User: Which surface does this minibinder cover on its target, an Lrp/AsnC family transcriptional regulator from a Candidatus Bathyarchaeota archaeon?

Target: MFKRFPPNRYEKGETVLDAYILINAKPGKVWKIAEDLLKVPKIDVAHVVTGQYDIIAHVKFEDMDALKKVLSRVQNIGGITRTQTAVSMVTKSKEPV

Starting binder: MSESERIYRALSPSQRRQARRMGRAIARAIDRRPGATPEERAEERARAWRIVVVSLRLGLVDQ

Predicted structure:
Amino acid sequence: MFKRFPPNRYEKGETVLDAYILINAKPGKVWKIAEDLLKVPKIDVAHVVTGQYDIIAHVKFEDMDALKKVLSRVQNIGGITRTQTAVSMVTKSKEPV
Amino acid sequence: MSESERIYRALSPSQRRQARRMGRAIARAIDRRPGATPEERAEERARAWRIVVVSLRLGLVDQ
């Protein structure tokens, strides 16, 4: 029966971590892979792009365990020739200042 | 100077080039996202840039 009105408000959703997966794909497979990526939990958008990469996926996740599961599922998608993952690794510094 | 700028400046010339390539690709994707406000896009671009430069400094990005 406590914690009715926390002064700073709960920050669920605001503490989610981000990563970007940059993907190269076999010719002719790009749209299928983008569709398959959107079936992977925690991937909220997959962009088909031009240039050095073919697809950019954005991942929102709670911890590194969740990210590992996402990457494992992405690795099972056929037609991906390369992935690079940019992630914010360290969030809670062991020592401030 | 921001932490992202400090990290970027500490990268090698080849890593800086890679950071710019990745950052441009991600920024274009963010700018094309439907339904986002300009403020949300700007915040996402800044966050994405931090992610890119940190990942490169830690050796987490392959060529």

Reply: It covers a face of the target's strands, including Tyr20, Leu22, His47 and Ala86, and the neighboring loops, mainly using its second and third helices. All structures and changes in binding here are computed, not measured. Each variant is compared with the reference, the best design so far.

User: What happens with glutamine in place of the binder's Arg21, alanine in place of Ile30, asparagine in place of Arg33 and phenylalanine in place of Arg47?

Reply: Arg21 rests on target Gln52, Ile30 and Arg33 graze target Tyr20 and His47, and Arg47 forms a salt bridge with target Asp18. The set is predicted to impair binding. No reliable pose emerges. Losing the bridge may matter, but no swap is isolated.

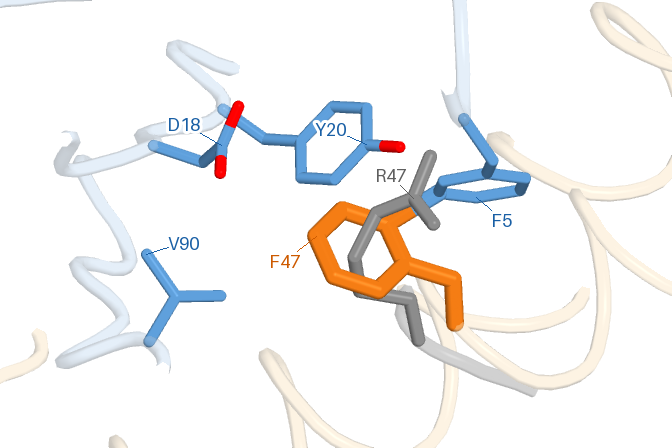
Phenylalanine (orange) in place of Arg47 (gray), with target Phe5, Asp18 and Tyr20 (blue). The close-ups each come from a single predicted structure, whose polar contacts are dashed; the text goes by what most predictions agree on, which may be fewer bonds.

User: And methionine in place of Ile26?

Reply: Ile26 sits against target Tyr20 and Leu22. Predicted affinity falls. The binder's placement is uncertain, but a flexible chain may fit this hydrophobic patch less well than branched isoleucine.

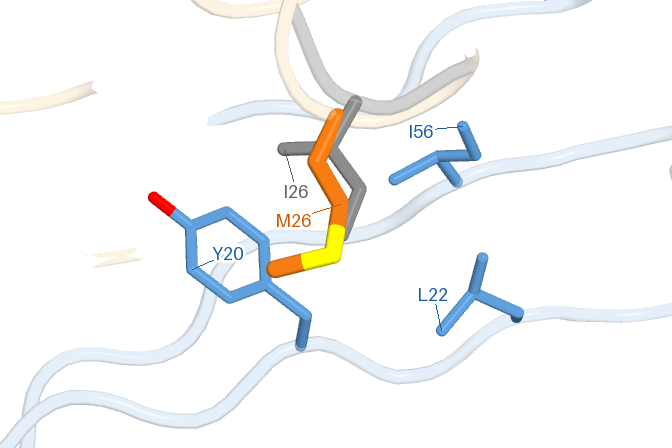
Methionine in place of Ile26, with target Tyr20, Leu22 and Ile56.

User: What about phenylalanine in place of Met22?

Reply: Met22 leans on target Leu22. The swap is predicted to destabilize the complex. Without a dependable pose, one can only suspect that a rigid ring fits poorly where methionine can bend.

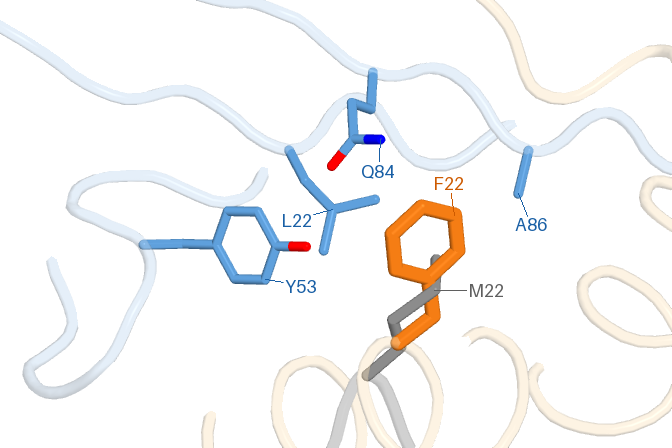
Phenylalanine in place of Met22, with target Leu22, Tyr53 and Gln84.

User: Tyrosine in place of Ile26?

Reply: This again changes the contact with target Tyr20 and Leu22, and is computed to be highly unfavorable. No clear binding mode appears; the bulky ring may crowd the patch.

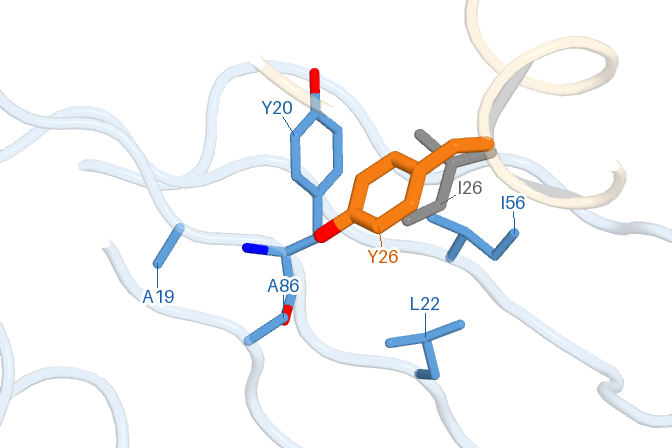
Tyrosine in place of Ile26, overlaid on the reference pose, with target Tyr20 and Leu22.

User: How about leucine in place of Arg32?

Reply: Arg32 only brushes target Val48. Predicted affinity is essentially unchanged. Leucine skims target His47, Val48 and Val49, probably burying too little to matter, and binder Met22 gains contact with target Ala86. The swap is not kept.

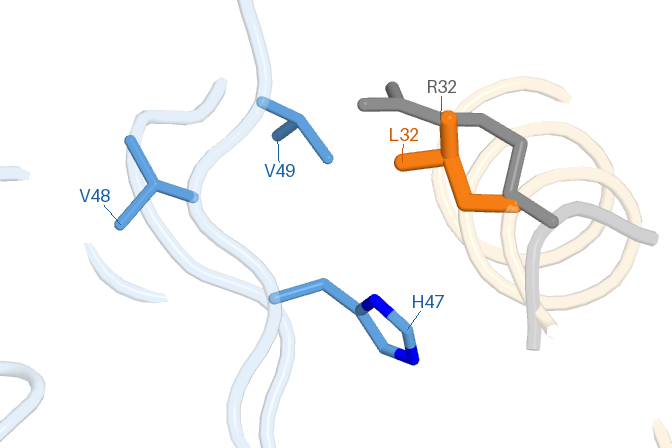
Leucine in place of Arg32, with target His47, Val48 and Val49.

User: And glutamate in place of Gln63?

Reply: This terminal residue just reaches target Arg82. The swap is computed to be about neutral. Glutamate forms a salt bridge with that arginine, but an ion pair on a presumably mobile tail may be worth little. The starting design remains the reference.

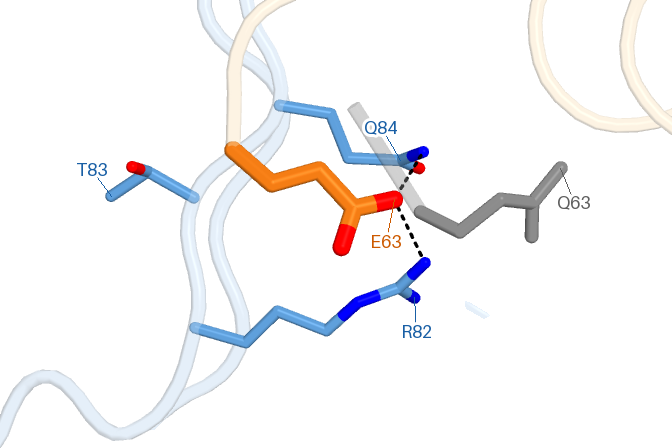
Glutamate in place of Gln63, with the old binder overlaid on the new pose beside target Arg82.

User: What of leucine in place of both Met22 and Ile30, valine in place of Arg32 and serine in place of Asp62?

Reply: Met22 contacts target Leu22, while the others lightly touch target Tyr20, Val48 and Gln84, respectively. Predicted affinity falls sharply. There is no trustworthy pose to show which swap is responsible.

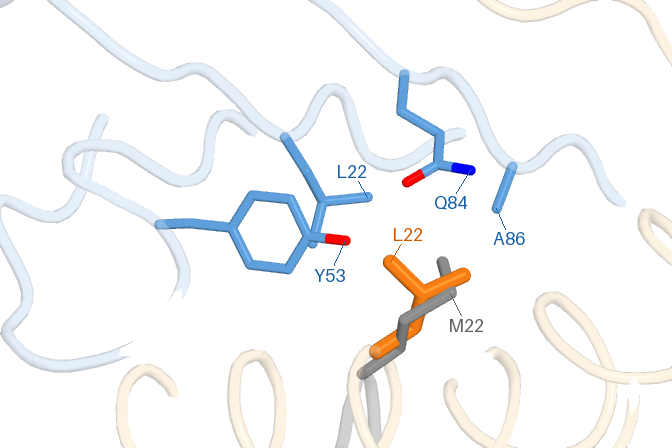
Leucine in place of Met22, with target Leu22, Tyr53 and Gln84.

User: Glutamate in place of Ile26 and Gln63, with glutamine in place of Ala29 and Asp62?

Reply: Ile26 covers target Tyr20 and Leu22, Ala29 meets target His47, and the tail pair grazes target Gln84 and Arg82. The combination is predicted to diminish binding greatly. Its pose is unresolved, though burying a charge at position 26 is a plausible cost. The Gln63 swap alone is about neutral.

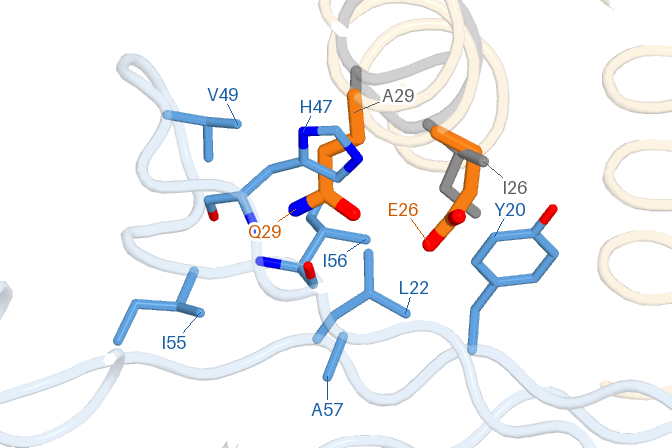
Glutamate in place of Ile26 and glutamine in place of Ala29, overlaid on the reference pose, with target Tyr20, Leu22 and His47.

User: What does tyrosine in place of Gln18 do?

Reply: Gln18 hydrogen-bonds to target Tyr53. The swap is predicted to destabilize the complex severely. No placement is convincing; perhaps the ring is too large to keep that bond.

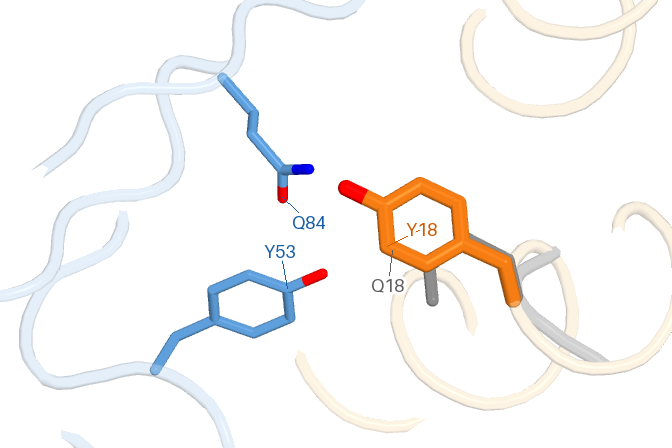
Tyrosine in place of Gln18, overlaid on the reference pose, with target Tyr53 and Gln84.

User: And alanine in place of Ile51?

Reply: Ile51, on the third helix, presses against target Tyr20, Ala86, Val87 and Ser88. Predicted affinity rises sharply, making this the reference. Alanine loses the tyrosine contact but keeps the others, and binder Val61 gains a backbone-to-backbone hydrogen bond with target Thr85. The smaller side chain probably lets the helix and tail settle better against that strand.

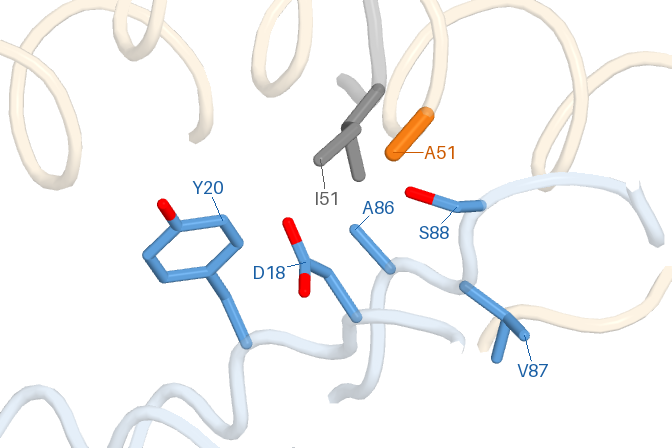
Alanine in place of Ile51, with target Tyr20, Ala86, Val87 and Ser88.

User: How about valine in place of Ile26, histidine in place of Glu43, tyrosine in place of Ala51 and isoleucine in place of Ser55?

Reply: Ile26 lies on target Tyr20 and Leu22, Glu43 has no steady partner, Ala51 faces target Ala86 through Ser88, and Ser55 hydrogen-bonds to the backbone of target Val87. These swaps are predicted to impair binding heavily. The geometry is uncertain, but bulk at 51 and the missing serine hydroxyl are both suspects.

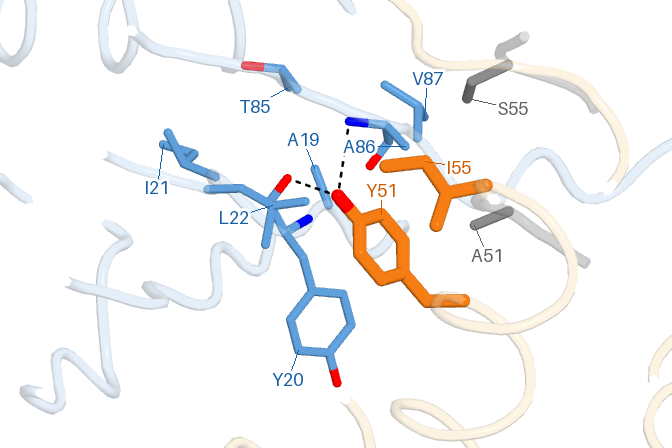
Tyrosine in place of Ala51 and isoleucine in place of Ser55, with target Tyr20, Ala86 and Val87.

User: Histidine in place of Arg28, leucine in place of Ala51, serine in place of Leu60 and phenylalanine in place of Gln63?

Reply: Ala51 sits on target Ala86 through Ser88; the others brush target Thr50, Thr85 and Leu71, respectively. The variant is computed to be unfavorable. Leucine additionally reaches target Asp18 and Tyr20, and phenylalanine meets target Leu67, Lys68 and Leu71, while histidine and serine hold nothing steadily. The binder shifts, losing its Ser55 hydrogen bond and its Val61 contact with target Gln84. The added contacts may come at the price of a poorer seating.

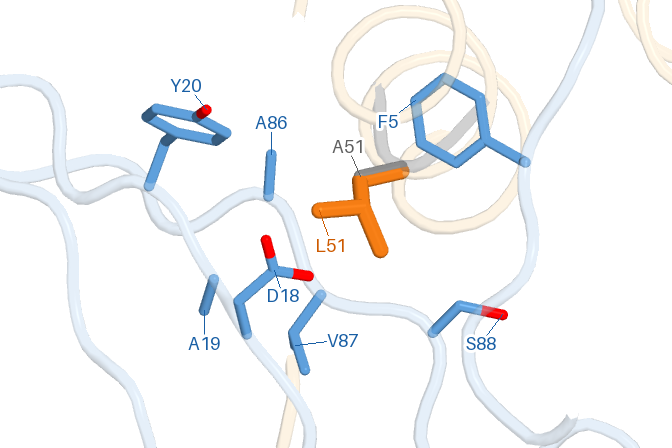
Leucine in place of Ala51, with the old binder overlaid on the new pose beside target Asp18, Tyr20 and Ala86.

User: What about aspartate in place of Ala25, leucine in place of Ile26 and Asp62, and arginine in place of Glu43?

Reply: Ala25 rests on target Tyr53 and Ile26 on target Tyr20 and Leu22. Asp62 skims target Thr83 and Gln84, and Glu43 is unengaged. Predicted affinity falls steeply. No credible pose results; a charge against the tyrosine ring or the altered shape at 26 could contribute.

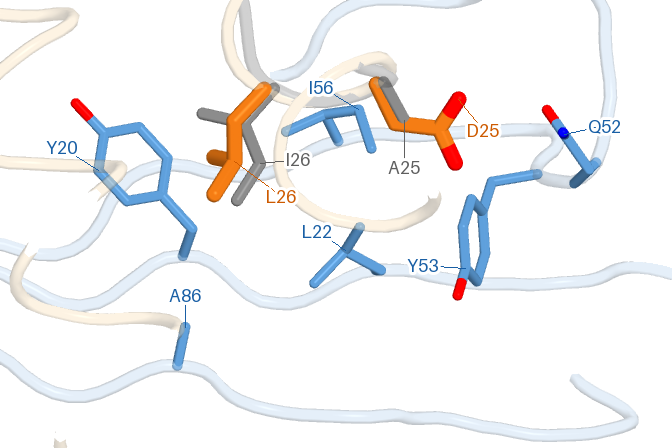
Aspartate in place of Ala25 and leucine in place of Ile26, overlaid on the reference pose, with target Tyr20, Leu22 and Tyr53.

User: Lysine in place of Ala29, isoleucine in place of Arg32, tyrosine in place of Glu44 and methionine in place of Gln63?

Reply: In the reference, Ala29 contacts target His47 and Ile56, Arg32 hydrogen-bonds to the backbone of target Val48, Glu44 hydrogen-bonds to target Tyr20, and Gln63 grazes target Leu71. The set is predicted to destabilize the complex greatly. Its contacts cannot be read reliably, but lysine may be too long and charged for its spot, and tyrosine may disrupt the glutamate's bond.

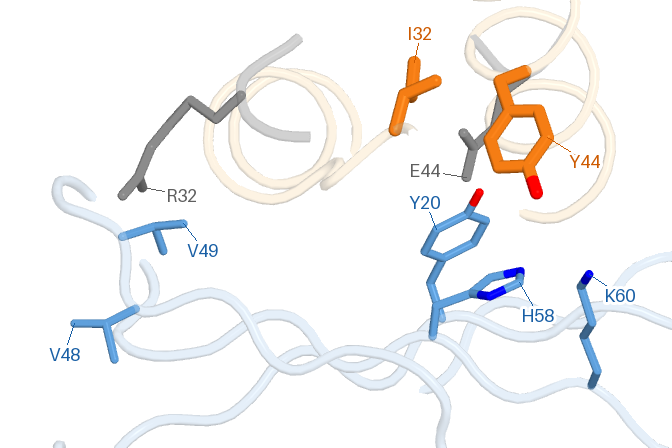
Tyrosine in place of Glu44 and isoleucine in place of Arg32, overlaid on the reference pose, with target Tyr20 and Val48.

User: Valine in place of Ala29, tyrosine in place of Arg33, arginine in place of Glu43 and alanine in place of Val61?

Reply: Ala29 touches target His47 and Ile56. Arg33 pairs with target Asp44 and contacts target His47 and His58, Glu43 has no lasting contact, and Val61 meets target Gln84 and Thr85. Together the swaps are predicted to boost binding strongly, and all four enter the reference.

Valine keeps alanine's partners. Tyrosine lies against target Arg4, Phe5 and His47 and hydrogen-bonds to that arginine's backbone. Arg43 stays free, and Ala61 retains the backbone bond to target Thr85. Binder Glu44 gains a salt bridge with target Arg9, and binder Gln18 and Met22 reach target Gln84, though the binder loses its Arg32 hydrogen bond and its Ala48 packing against target Tyr20. Engaging the target's N-terminal loop plausibly helps, but no single swap can take the credit.

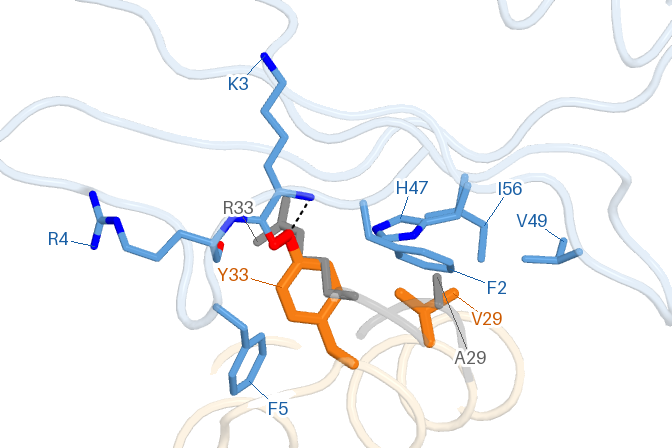
Tyrosine in place of Arg33 and valine in place of Ala29, with target Arg4, Phe5, His47 and Ile56.

User: What of serine in place of Glu44, leucine in place of Ala48, lysine in place of Arg50 and tyrosine in place of Leu58?

Reply: Glu44 engages target Phe5, Arg9 and Tyr20. Ala48 and Leu58 brush target Tyr20 and Met89, and Arg50 has no steady partner. This is computed to be very unfavorable. Of the new residues, only Leu48 reaches the target, faintly. Binder Tyr33 loses its packing with target Arg4 and Phe5, and binder Met22 leaves target Leu22. Short, neutral serine probably cannot hold the target's loop as glutamate does, although the other swaps may contribute.

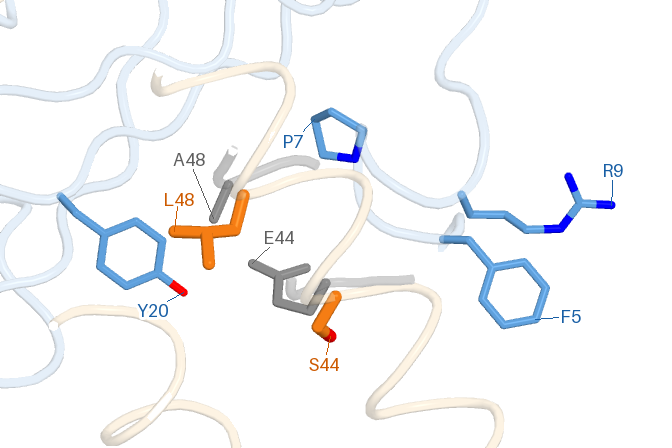
Serine in place of Glu44 and leucine in place of Ala48, with target Phe5, Arg9 and Tyr20.

User: And lysine in place of Glu44 and Arg47, isoleucine in place of Ala51 and tyrosine in place of Val54?

Reply: Glu44 and Arg47 form salt bridges with target Arg9 and Asp18, while Ala51 and Val54 rest on target Ala86 and Met89. The variant is predicted to diminish binding sharply. Lys47 keeps its bridge, Ile51 spans target Ala86 through Ser88, and binder Ser55 and Leu60 gain contacts there. But Lys44 and Tyr54 lack stable partners, and binder Tyr33 loses its packing with target Arg4. Charge reversal near target Arg9 and renewed bulk at 51 are likely costs.

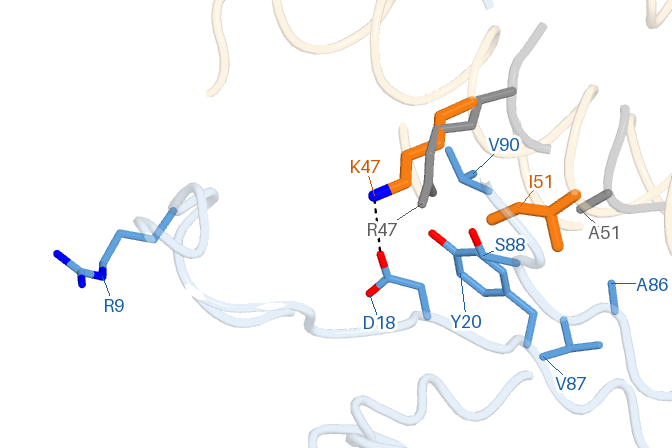
Isoleucine in place of Ala51 and lysine in place of Arg47, with target Arg9, Asp18 and Ala86.

User: How about methionine in place of Gln18?

Reply: Gln18 now hydrogen-bonds to target Tyr53 and Gln84. Predicted affinity hardly moves, so the reference stays. Methionine still lies against target Gln84, and binder Arg21 gains contact with target Tyr53, while binder Tyr33 loses its packing with target Arg4. The new packing may offset the lost bonds.

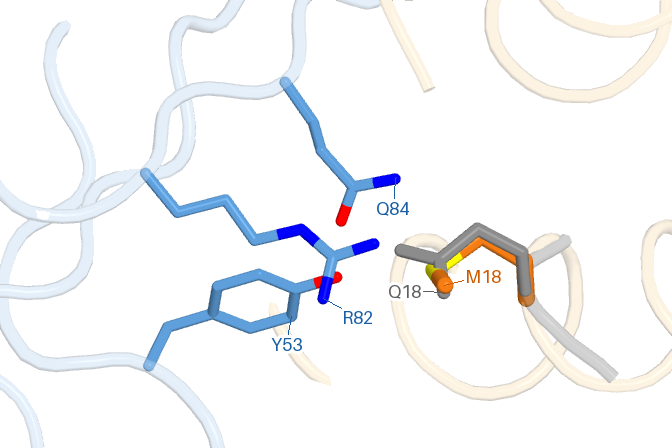
Methionine in place of Gln18, with target Tyr53, Arg82 and Gln84.

User: Where does that leave the design?

Reply: The best overall carries Val29, Tyr33, Arg43, Ala51 and Ala61. Its interface is confidently modelled, and its predicted binding is far better than the starting design's.

Its sequence: MSESERIYRALSPSQRRQARRMGRAIARVIDRYPGATPEERARERARAWRAVVVSLRLGLADQ

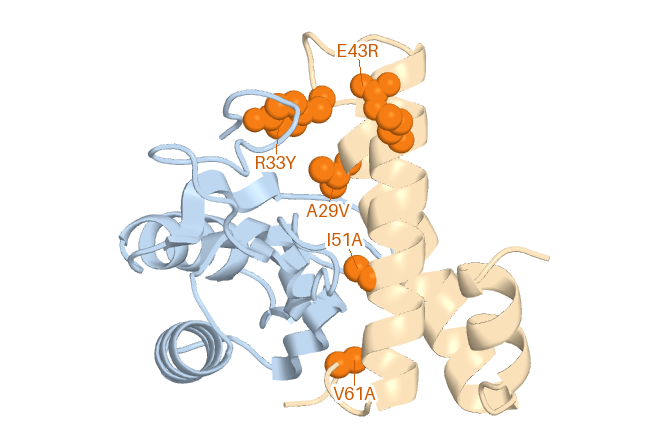
The final complex, with the target pale blue, the binder pale orange and side chains that differ from the start as orange spheres.

User: What does this target want from a binder?

Reply: On the binder's second helix, the predictions favor closely fitted hydrophobic side chains, Met22 and Ile26, over the target's Tyr20 and Leu22 patch, and a slender glutamine or methionine at 18. On the third helix they favor a small residue at 51, the one gain traced to a single swap.

With less certainty, since the evidence comes from combined swaps, they favor binder Glu44 and Arg47 opposite target Arg9 and Asp18, a compact nonpolar residue at 29, tyrosine at 33 against the target's N-terminal loop, and hydrogen bonds to the target's backbone from Ser55 and the main chain at 61.

They disfavor aromatic rings at binder positions 18, 22 and 26, bulk at 51 and, probably, charges at 25, 26 or 29 and loss of the acid at 44. Extra peripheral contacts from 32 or 63 bring little predicted benefit, so preserving the fit of the helices appears to matter more than adding contacts.